The binder covered a face of its target where a helix runs alongside a β-strand, with part of a second strand at one end. The target was an anti-sigma regulatory factor (a Ser/Thr protein kinase) from Actinocorallia herbida, possibly a single domain of it, and the binder was a helical miniprotein of 94 residues. All structures and binding effects described here were computed, not measured.

Target: MTQDDLFLTLLASPATPGLARTLISQRLTKWNMTDILDNALIVASELLANAVEAAPGAELRLHLRHVQNPRGILFRVWDPSPRAPLPRATAALTLTSIDAAPEDAWDHGGGWGLPIVQSLSTACGHTPTPPKGKWVWSHLTS

Starting binder: NSLFIGEAIKFLKKEAEVLKSYGGSEGFSKEDIDELVEKVENLDDPDDESIDELLEKVEDYIKKAREEKDEKKKAASLAFLNAAYAIAQFFRQL

Structure prediction before any mutation:
Amino acid sequence: MTQDDLFLTLLASPATPGLARTLISQRLTKWNMTDILDNALIVASELLANAVEAAPGAELRLHLRHVQNPRGILFRVWDPSPRAPLPRATAALTLTSIDAAPEDAWDHGGGWGLPIVQSLSTACGHTPTPPKGKWVWSHLTS
Amino acid sequence: NSLFIGEAIKFLKKEAEVLKSYGGSEGFSKEDIDELVEKVENLDDPDDESIDELLEKVEDYIKKAREEKDEKKKAASLAFLNAAYAIAQFFRQL
């Protein structure tokens, strides 16, 4: 039986994204999905870094699923923090972030807090899991 | 497959060396670290019972590491155990 899912329980640490990338790479190669591998690794790094920042030292859950129709993957990270994903500052955003960063204008209009994940994903979002935590997820199509 | 697993084991060994440079942590000696690395390395052809035993042992070490009072030892222990835990779970799902 072909395994269509990878589930990992991970600890939130700075080394977690690098470790996860290695294991995700193996599974995407096994599924013959190397055409989306680079994008998947970028998305995985962003989602895991967000989770580590939101809940340092906590237990995280990672889920990678191979899907069809359309062909692609679903990737999601659970962390115990209720905080919605927020954009991470980069050096490339400094000049534009001055005008774009009023606290109240951020996320209130339904914008997603991880812009590179949004740009690389066919769809992405977050889903609360009462009583605590949330999944932050991405769908990438081949 | 074995190429990517070899990279994961290299990652695990790097974290083991960092942890051993601190002398391990309370209840988790250099000898315990080496034993765990060896068990993960020998998961090439595992059965589910061997992986389940390893996962339980790693979970116990994680609980002990969370109680470690030295922050550097605690962080290094959790980083190493995180790698061992992830790799063993991955082998269970091959």

The target's strand, D5 to L11, offered leucine side chains and backbone groups for hydrogen bonding, while its helix presented L19, L23 and polar neighbours such as T22 and Q26. The binder's fourth helix lay along both, its first helix leaned on the target helix, and its third reached toward target G57. Each round's swaps were made on the baseline, the best design up to that point.

## Round 1: positions 11 and 66

The binder took F to L at position 11 and R to E at position 66, and the modelled interface deteriorated sharply. F11 had rested against target A15 and L19, whereas the smaller leucine reached only L19. R66 had donated a hydrogen bond to the backbone of target G57, which a carboxylate cannot do, and E66 made no lasting contact. Elsewhere, binder I62 lost target L11, though N82 and I87 picked up packing. Either swap could have been responsible, and neither was kept.

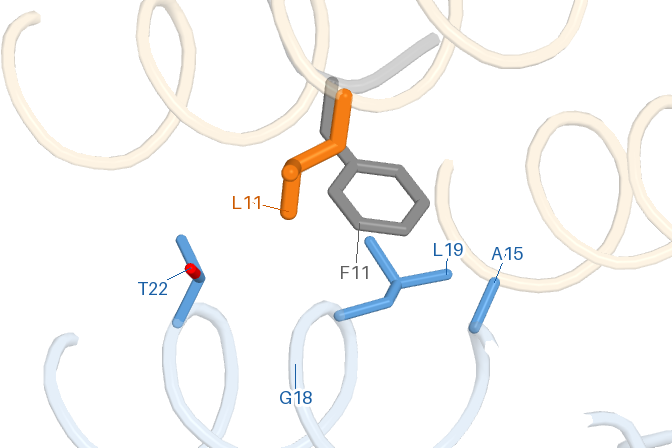
F to L at binder position 11 beside target A15, G18, L19 and T22, with the old side chain gray, the new one orange and target residues blue. Here and below, any dashes link polar atoms that lie close in one sampled model; only those that persist from model to model count as bonds in the text.

## Round 2: positions 4 and 86

Swapping F to T at position 4 and A to V at position 86 left the modelled interface about level. F4 had spread across target S25, Q26 and T29, while threonine touched T22 and Q26. V86 extended the alanine's contact with target L19 to L8 and L10. Extra hydrophobic packing may have offset the missing ring, or both changes may have mattered little. The baseline stayed.

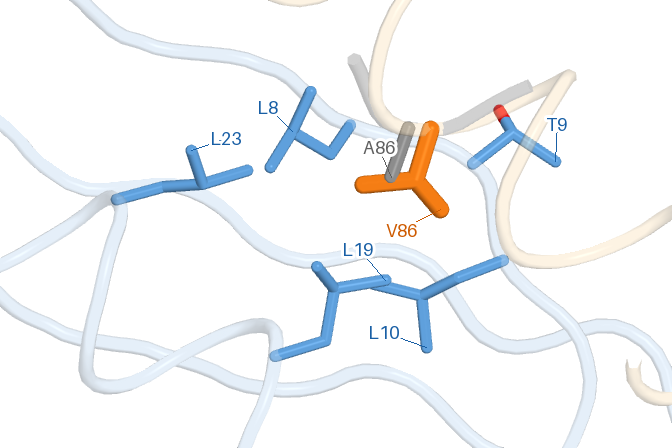
A to V at position 86, with target L8, T9, L10, L19 and L23.

## Round 3: position 93

Q to M at position 93 gave a predicted loss and was dropped. The glutamine had hydrogen-bonded to the backbone of target F7, and its own backbone had bonded to target R27. Methionine packed against target L6 and F7 but held neither bond, which suggested that nonpolar contact was a poor substitute for an amide at this strand edge.

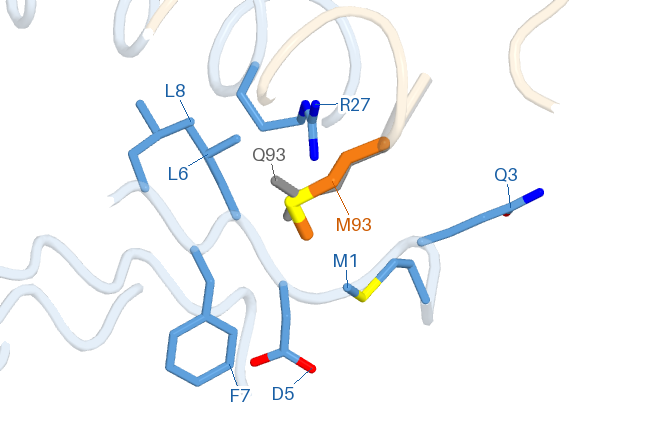
Q to M at position 93, with target residues including L6, F7 and R27.

## Round 4: positions 82 and 85

With N to I at position 82 and Y to W at position 85 came a large predicted loss. N82 had hydrogen-bonded to target T16 and the backbone of L11, and isoleucine retained only the packing against L11. W85 sat on target T9, as the tyrosine had. Binder I62 and L78 also came off target L11, and Q93 lost its bond to target R27. Removing the amide was the likelier cause, although the bulkier ring could have contributed. Both swaps were discarded.

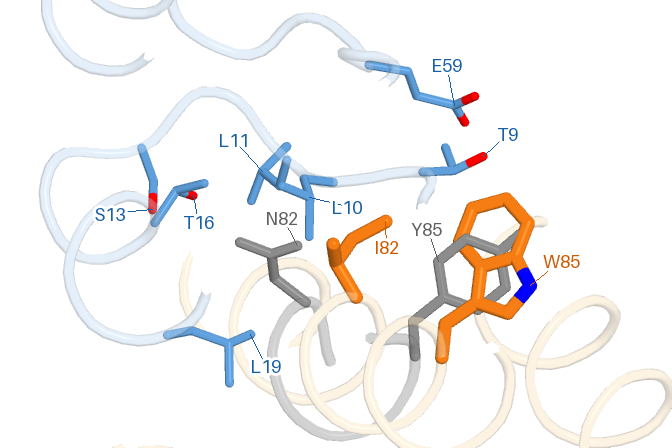
N to I at position 82 and Y to W at position 85, with target residues including T9, L11 and T16.

## Round 5: positions 10 and 11

After K to G at position 10 and F to H at position 11, the modelled interface improved. Position 10 had no persistent target contact with either residue. At 11, the ring traded target A15 for G18, stayed on L19 and added a hydrogen bond to T22. Histidine is both flat and polar, which plausibly suited a patch with a leucine beside a threonine, but this round could not separate the swaps. Both entered the baseline.

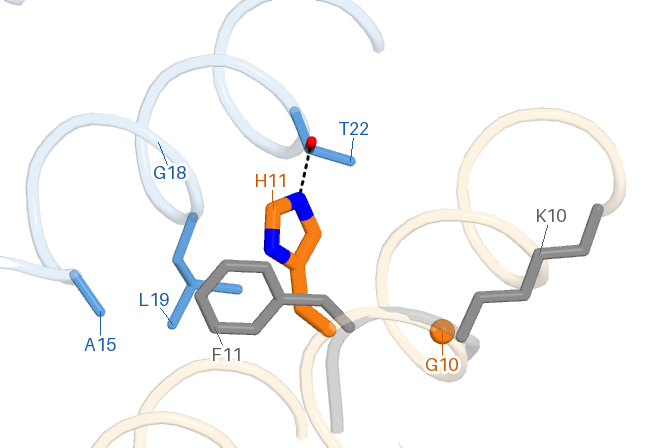
K to G at position 10 and F to H at position 11, with target A15, G18, L19 and T22.

## Round 6: position 66

The modelled interface deteriorated with R to H at position 66. Where arginine had bonded to the backbone of target G57, histidine only grazed that residue. It can donate a hydrogen bond too, but was probably too short to do so here. R66 stayed.

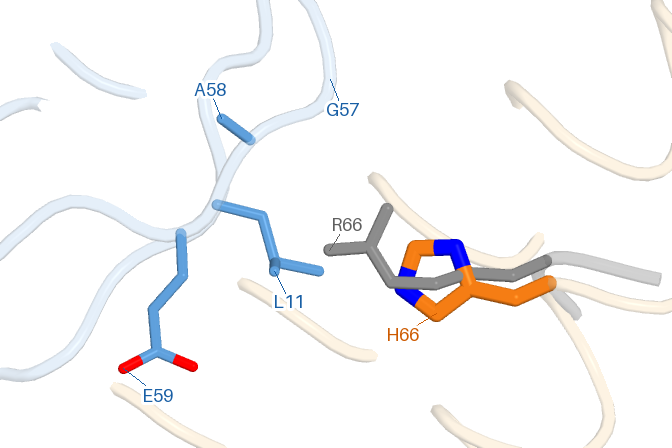
R to H at position 66, with target L11, G57, A58 and E59.

## Round 7: positions 66 and 94

R to I at position 66, paired with L to F at position 94, produced a predicted loss. Isoleucine has no side-chain donor and fell out of regular contact with the target. The binder's terminal residue only brushed the surface around target Q26 and R27, before and after. The missing G57 bond fitted the earlier swaps at 66, though F94 could not be ruled out. The baseline was retained.

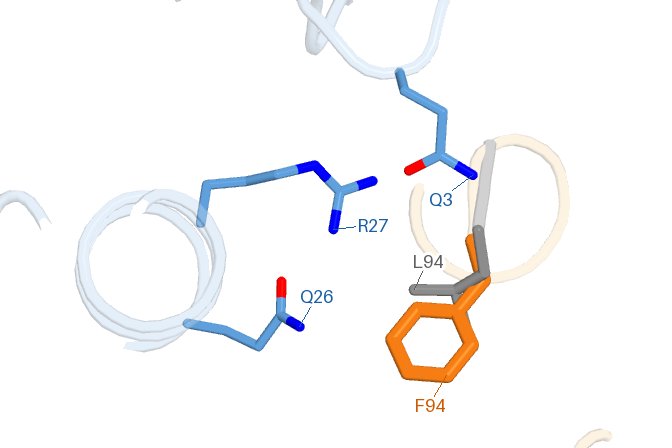
L to F at position 94, with target Q3, Q26 and R27.

## Round 8: position 3

L to K at position 3 brought a predicted gain and was carried forward. Neither side chain stayed in touch with the target, so the contacts did not explain the result. An indirect effect on the binder's first helix or its surface charge was possible.

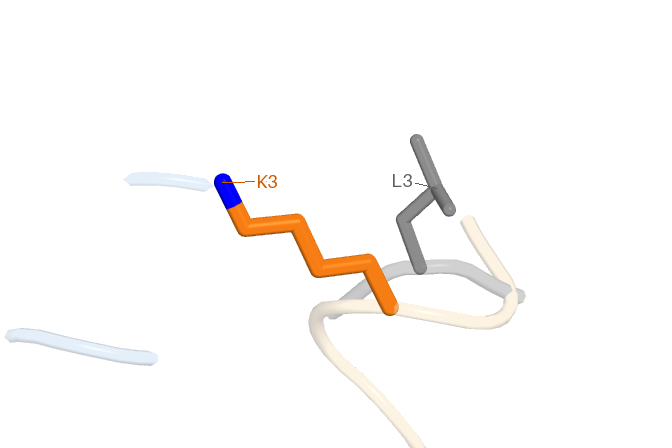
L to K at position 3, with no target residue near enough to draw.

## Round 9: positions 15 and 86

Next came E to P at position 15 and A to N at position 86, with a large predicted loss. Binder E15 had skimmed target A15, and proline, which tends to disrupt helices, lost even that. A86 had by now been only lightly touching target L8, L10, L19 and L23, and asparagine put a polar amide among those leucines without engaging them firmly. Binder R66 exchanged its G57 bond for a salt bridge with target E59, and binder I62 and Y85 lost their packing, despite new contacts from E7 and H11. Either swap might have unsettled the fit, and neither was adopted.

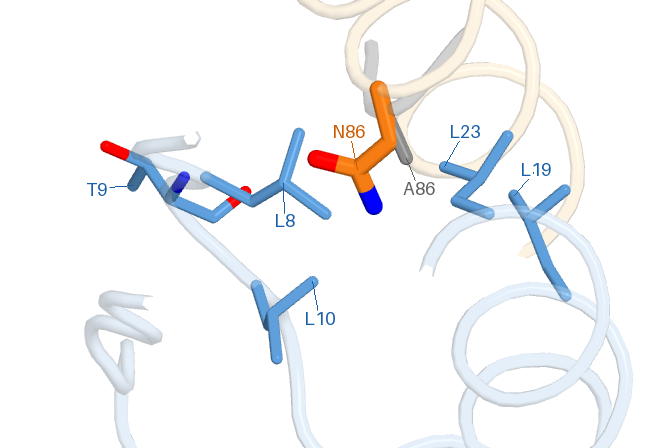
A to N at position 86, with target L8, T9, L10, L19 and L23.

## Round 10: positions 11 and 15

When H went to V at position 11 and E to A at position 15, the modelled interface deteriorated. The histidine had lain against target G18 and L19, but valine held no contact, presumably for lack of reach. The faint touch from position 15 also disappeared, while binder A86 settled against target L19. Losing the ring seemed the stronger explanation, though it was not isolated. The baseline stood.

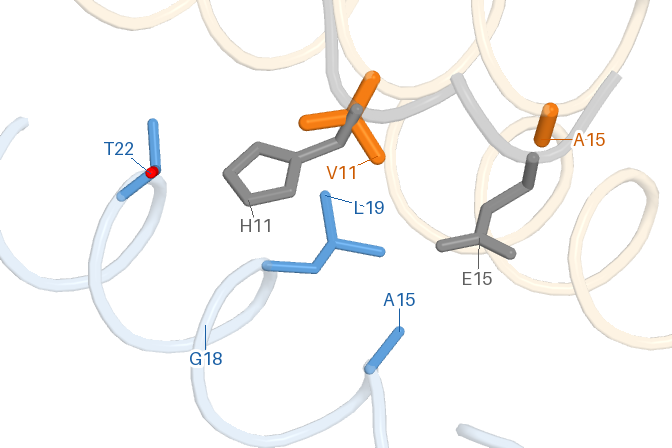
H to V at position 11 and E to A at position 15, with target A15, G18, L19 and T22.

## Round 11: positions 9 and 45

I to F at position 9 and D to E at position 45 made no appreciable predicted difference. Neither position engaged the target before or after, and the swaps were not kept.

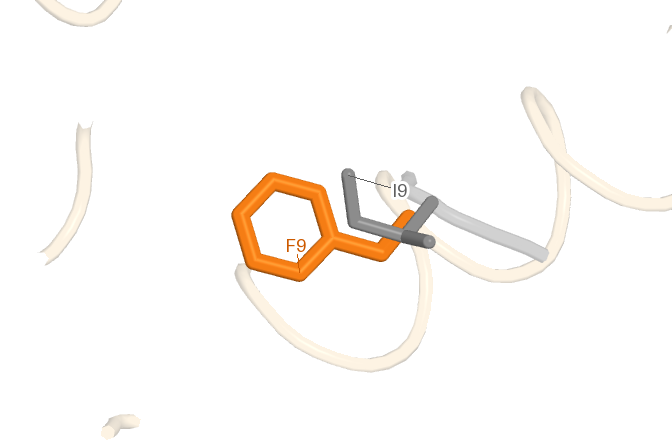
I to F at position 9, with no target residue in drawing range.

## Round 12: positions 26 and 34

The modelled interface held steady with E to D at position 26 and D to S at position 34. These sites, in a binder loop and its second helix, remained clear of the target. The baseline was unchanged.

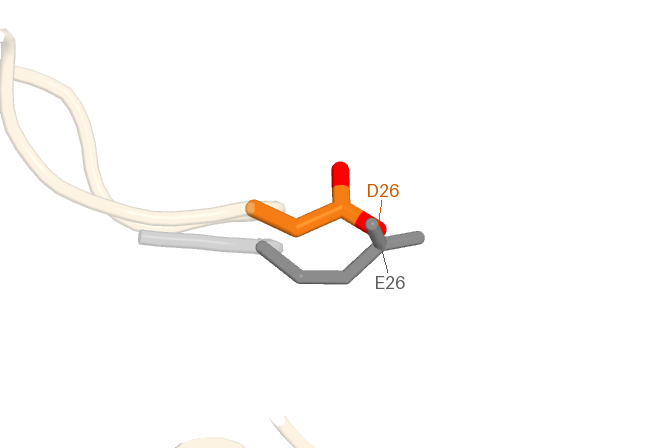
E to D at position 26, with no target residue close enough to show.

## Round 13: position 11

H to F at position 11, a return to the starting residue, gave a predicted loss, so histidine stayed. Both rings packed against target G18 and L19, yet this single swap showed that histidine itself was favoured. Its polarity near target T22 may have been the reason, but the hydrogen bond from round 5 was not a steady feature of this baseline.

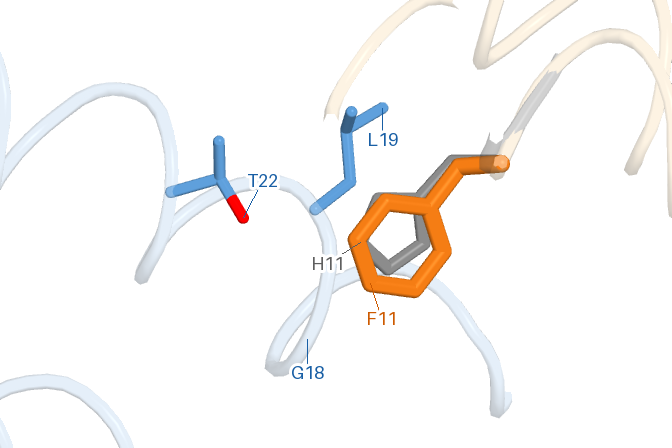
H to F at position 11, with target G18, L19 and T22.

## Round 14: position 18

V to I at position 18 yielded neither a predicted gain nor a loss. The extra methylene brought no contact to a site that had lacked any, and valine remained.

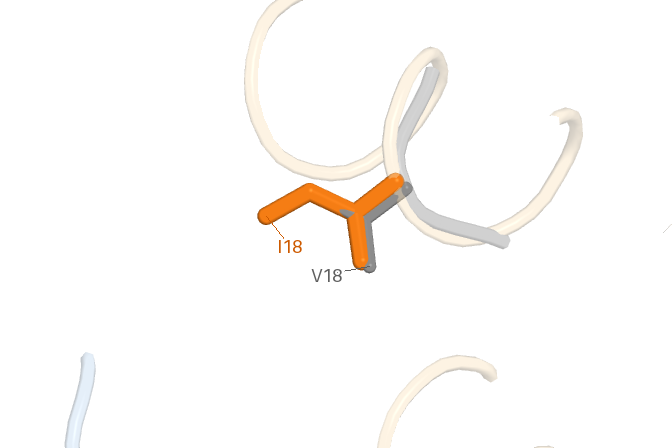
V to I at position 18, with no target residue near enough to appear.

## Round 15: positions 89 and 93

Under Q to V at position 89 and Q to N at position 93, the modelled interface deteriorated severely. The glutamines had hydrogen-bonded to the backbone of target T9 and F7, respectively, while packing along L6, L8 and T9. The variant could not be placed reliably on the target, so its contacts were unknown. Valine lacks an amide and asparagine holds one on a shorter arm, so the grip on the strand may have failed at both sites. The pair was rejected.

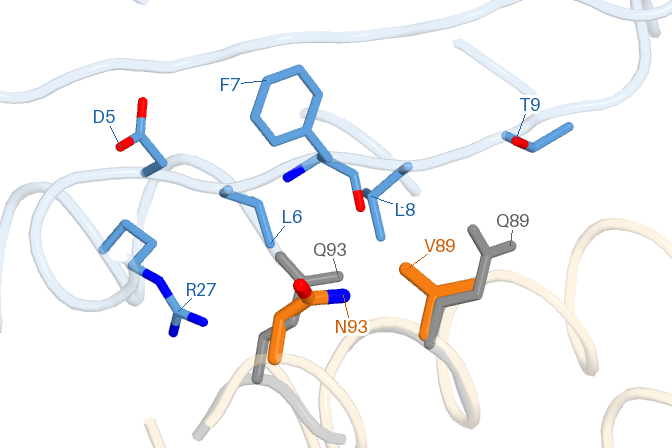
Q to V at position 89 and Q to N at position 93, laid onto the earlier design's pose, with target D5 to T9 and R27.

## Round 16: position 26

Tried alone, E to D at position 26 left the modelled interface essentially unchanged. Neither acidic side chain engaged the target, as in round 12, and the baseline kept its glutamate.

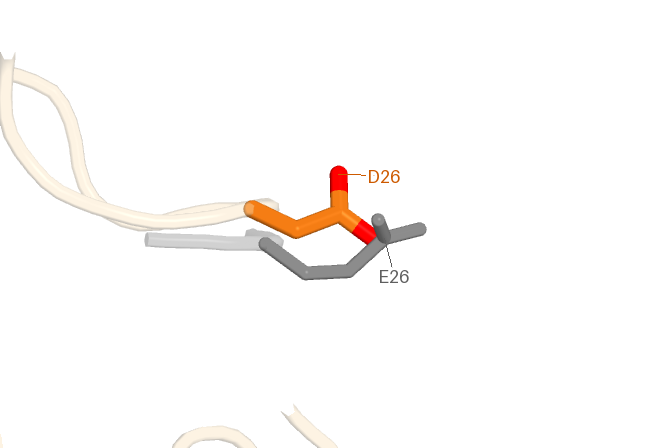
E to D at position 26, with no target residue within drawing distance.

## The best design and the target's preferences

The best design was the baseline set in round 8, carrying L to K at position 3, K to G at position 10 and F to H at position 11. It was a predicted gain over the start, with a confidently modelled interface.

Final binder: NSKFIGEAIGHLKKEAEVLKSYGGSEGFSKEDIDELVEKVENLDDPDDESIDELLEKVEDYIKKAREEKDEKKKAASLAFLNAAYAIAQFFRQL

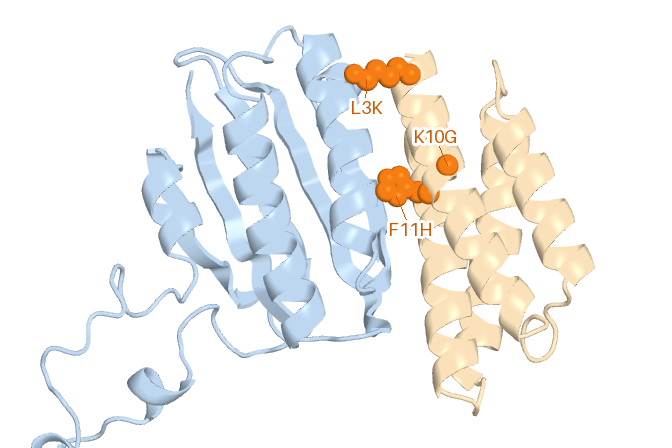
The whole final complex, with the target pale blue, the binder pale orange and side chains that differ from the start as orange spheres.

The predictions favoured a row of amides at binder N82, Q89 and Q93, bonding to the target's strand backbone at L11, T9 and F7, though only Q93 was tested alone. They also favoured a long donor, arginine, at position 66 to reach target G57, and histidine at 11 against target G18 and L19. Lysine beat leucine at 3 for reasons the contacts did not reveal.

Binder F4, I62, L78, Y85 and F90 supplied the surrounding packing, although their individual importance was not established. Small nonpolar residues appeared compatible with the target leucines around position 86. The modelled results argued against replacing the strand-binding amides with hydrophobic side chains, shortening the side chain at 66 or removing the ring at 11, and, less certainly, against asparagine at 86 or proline within the first helix.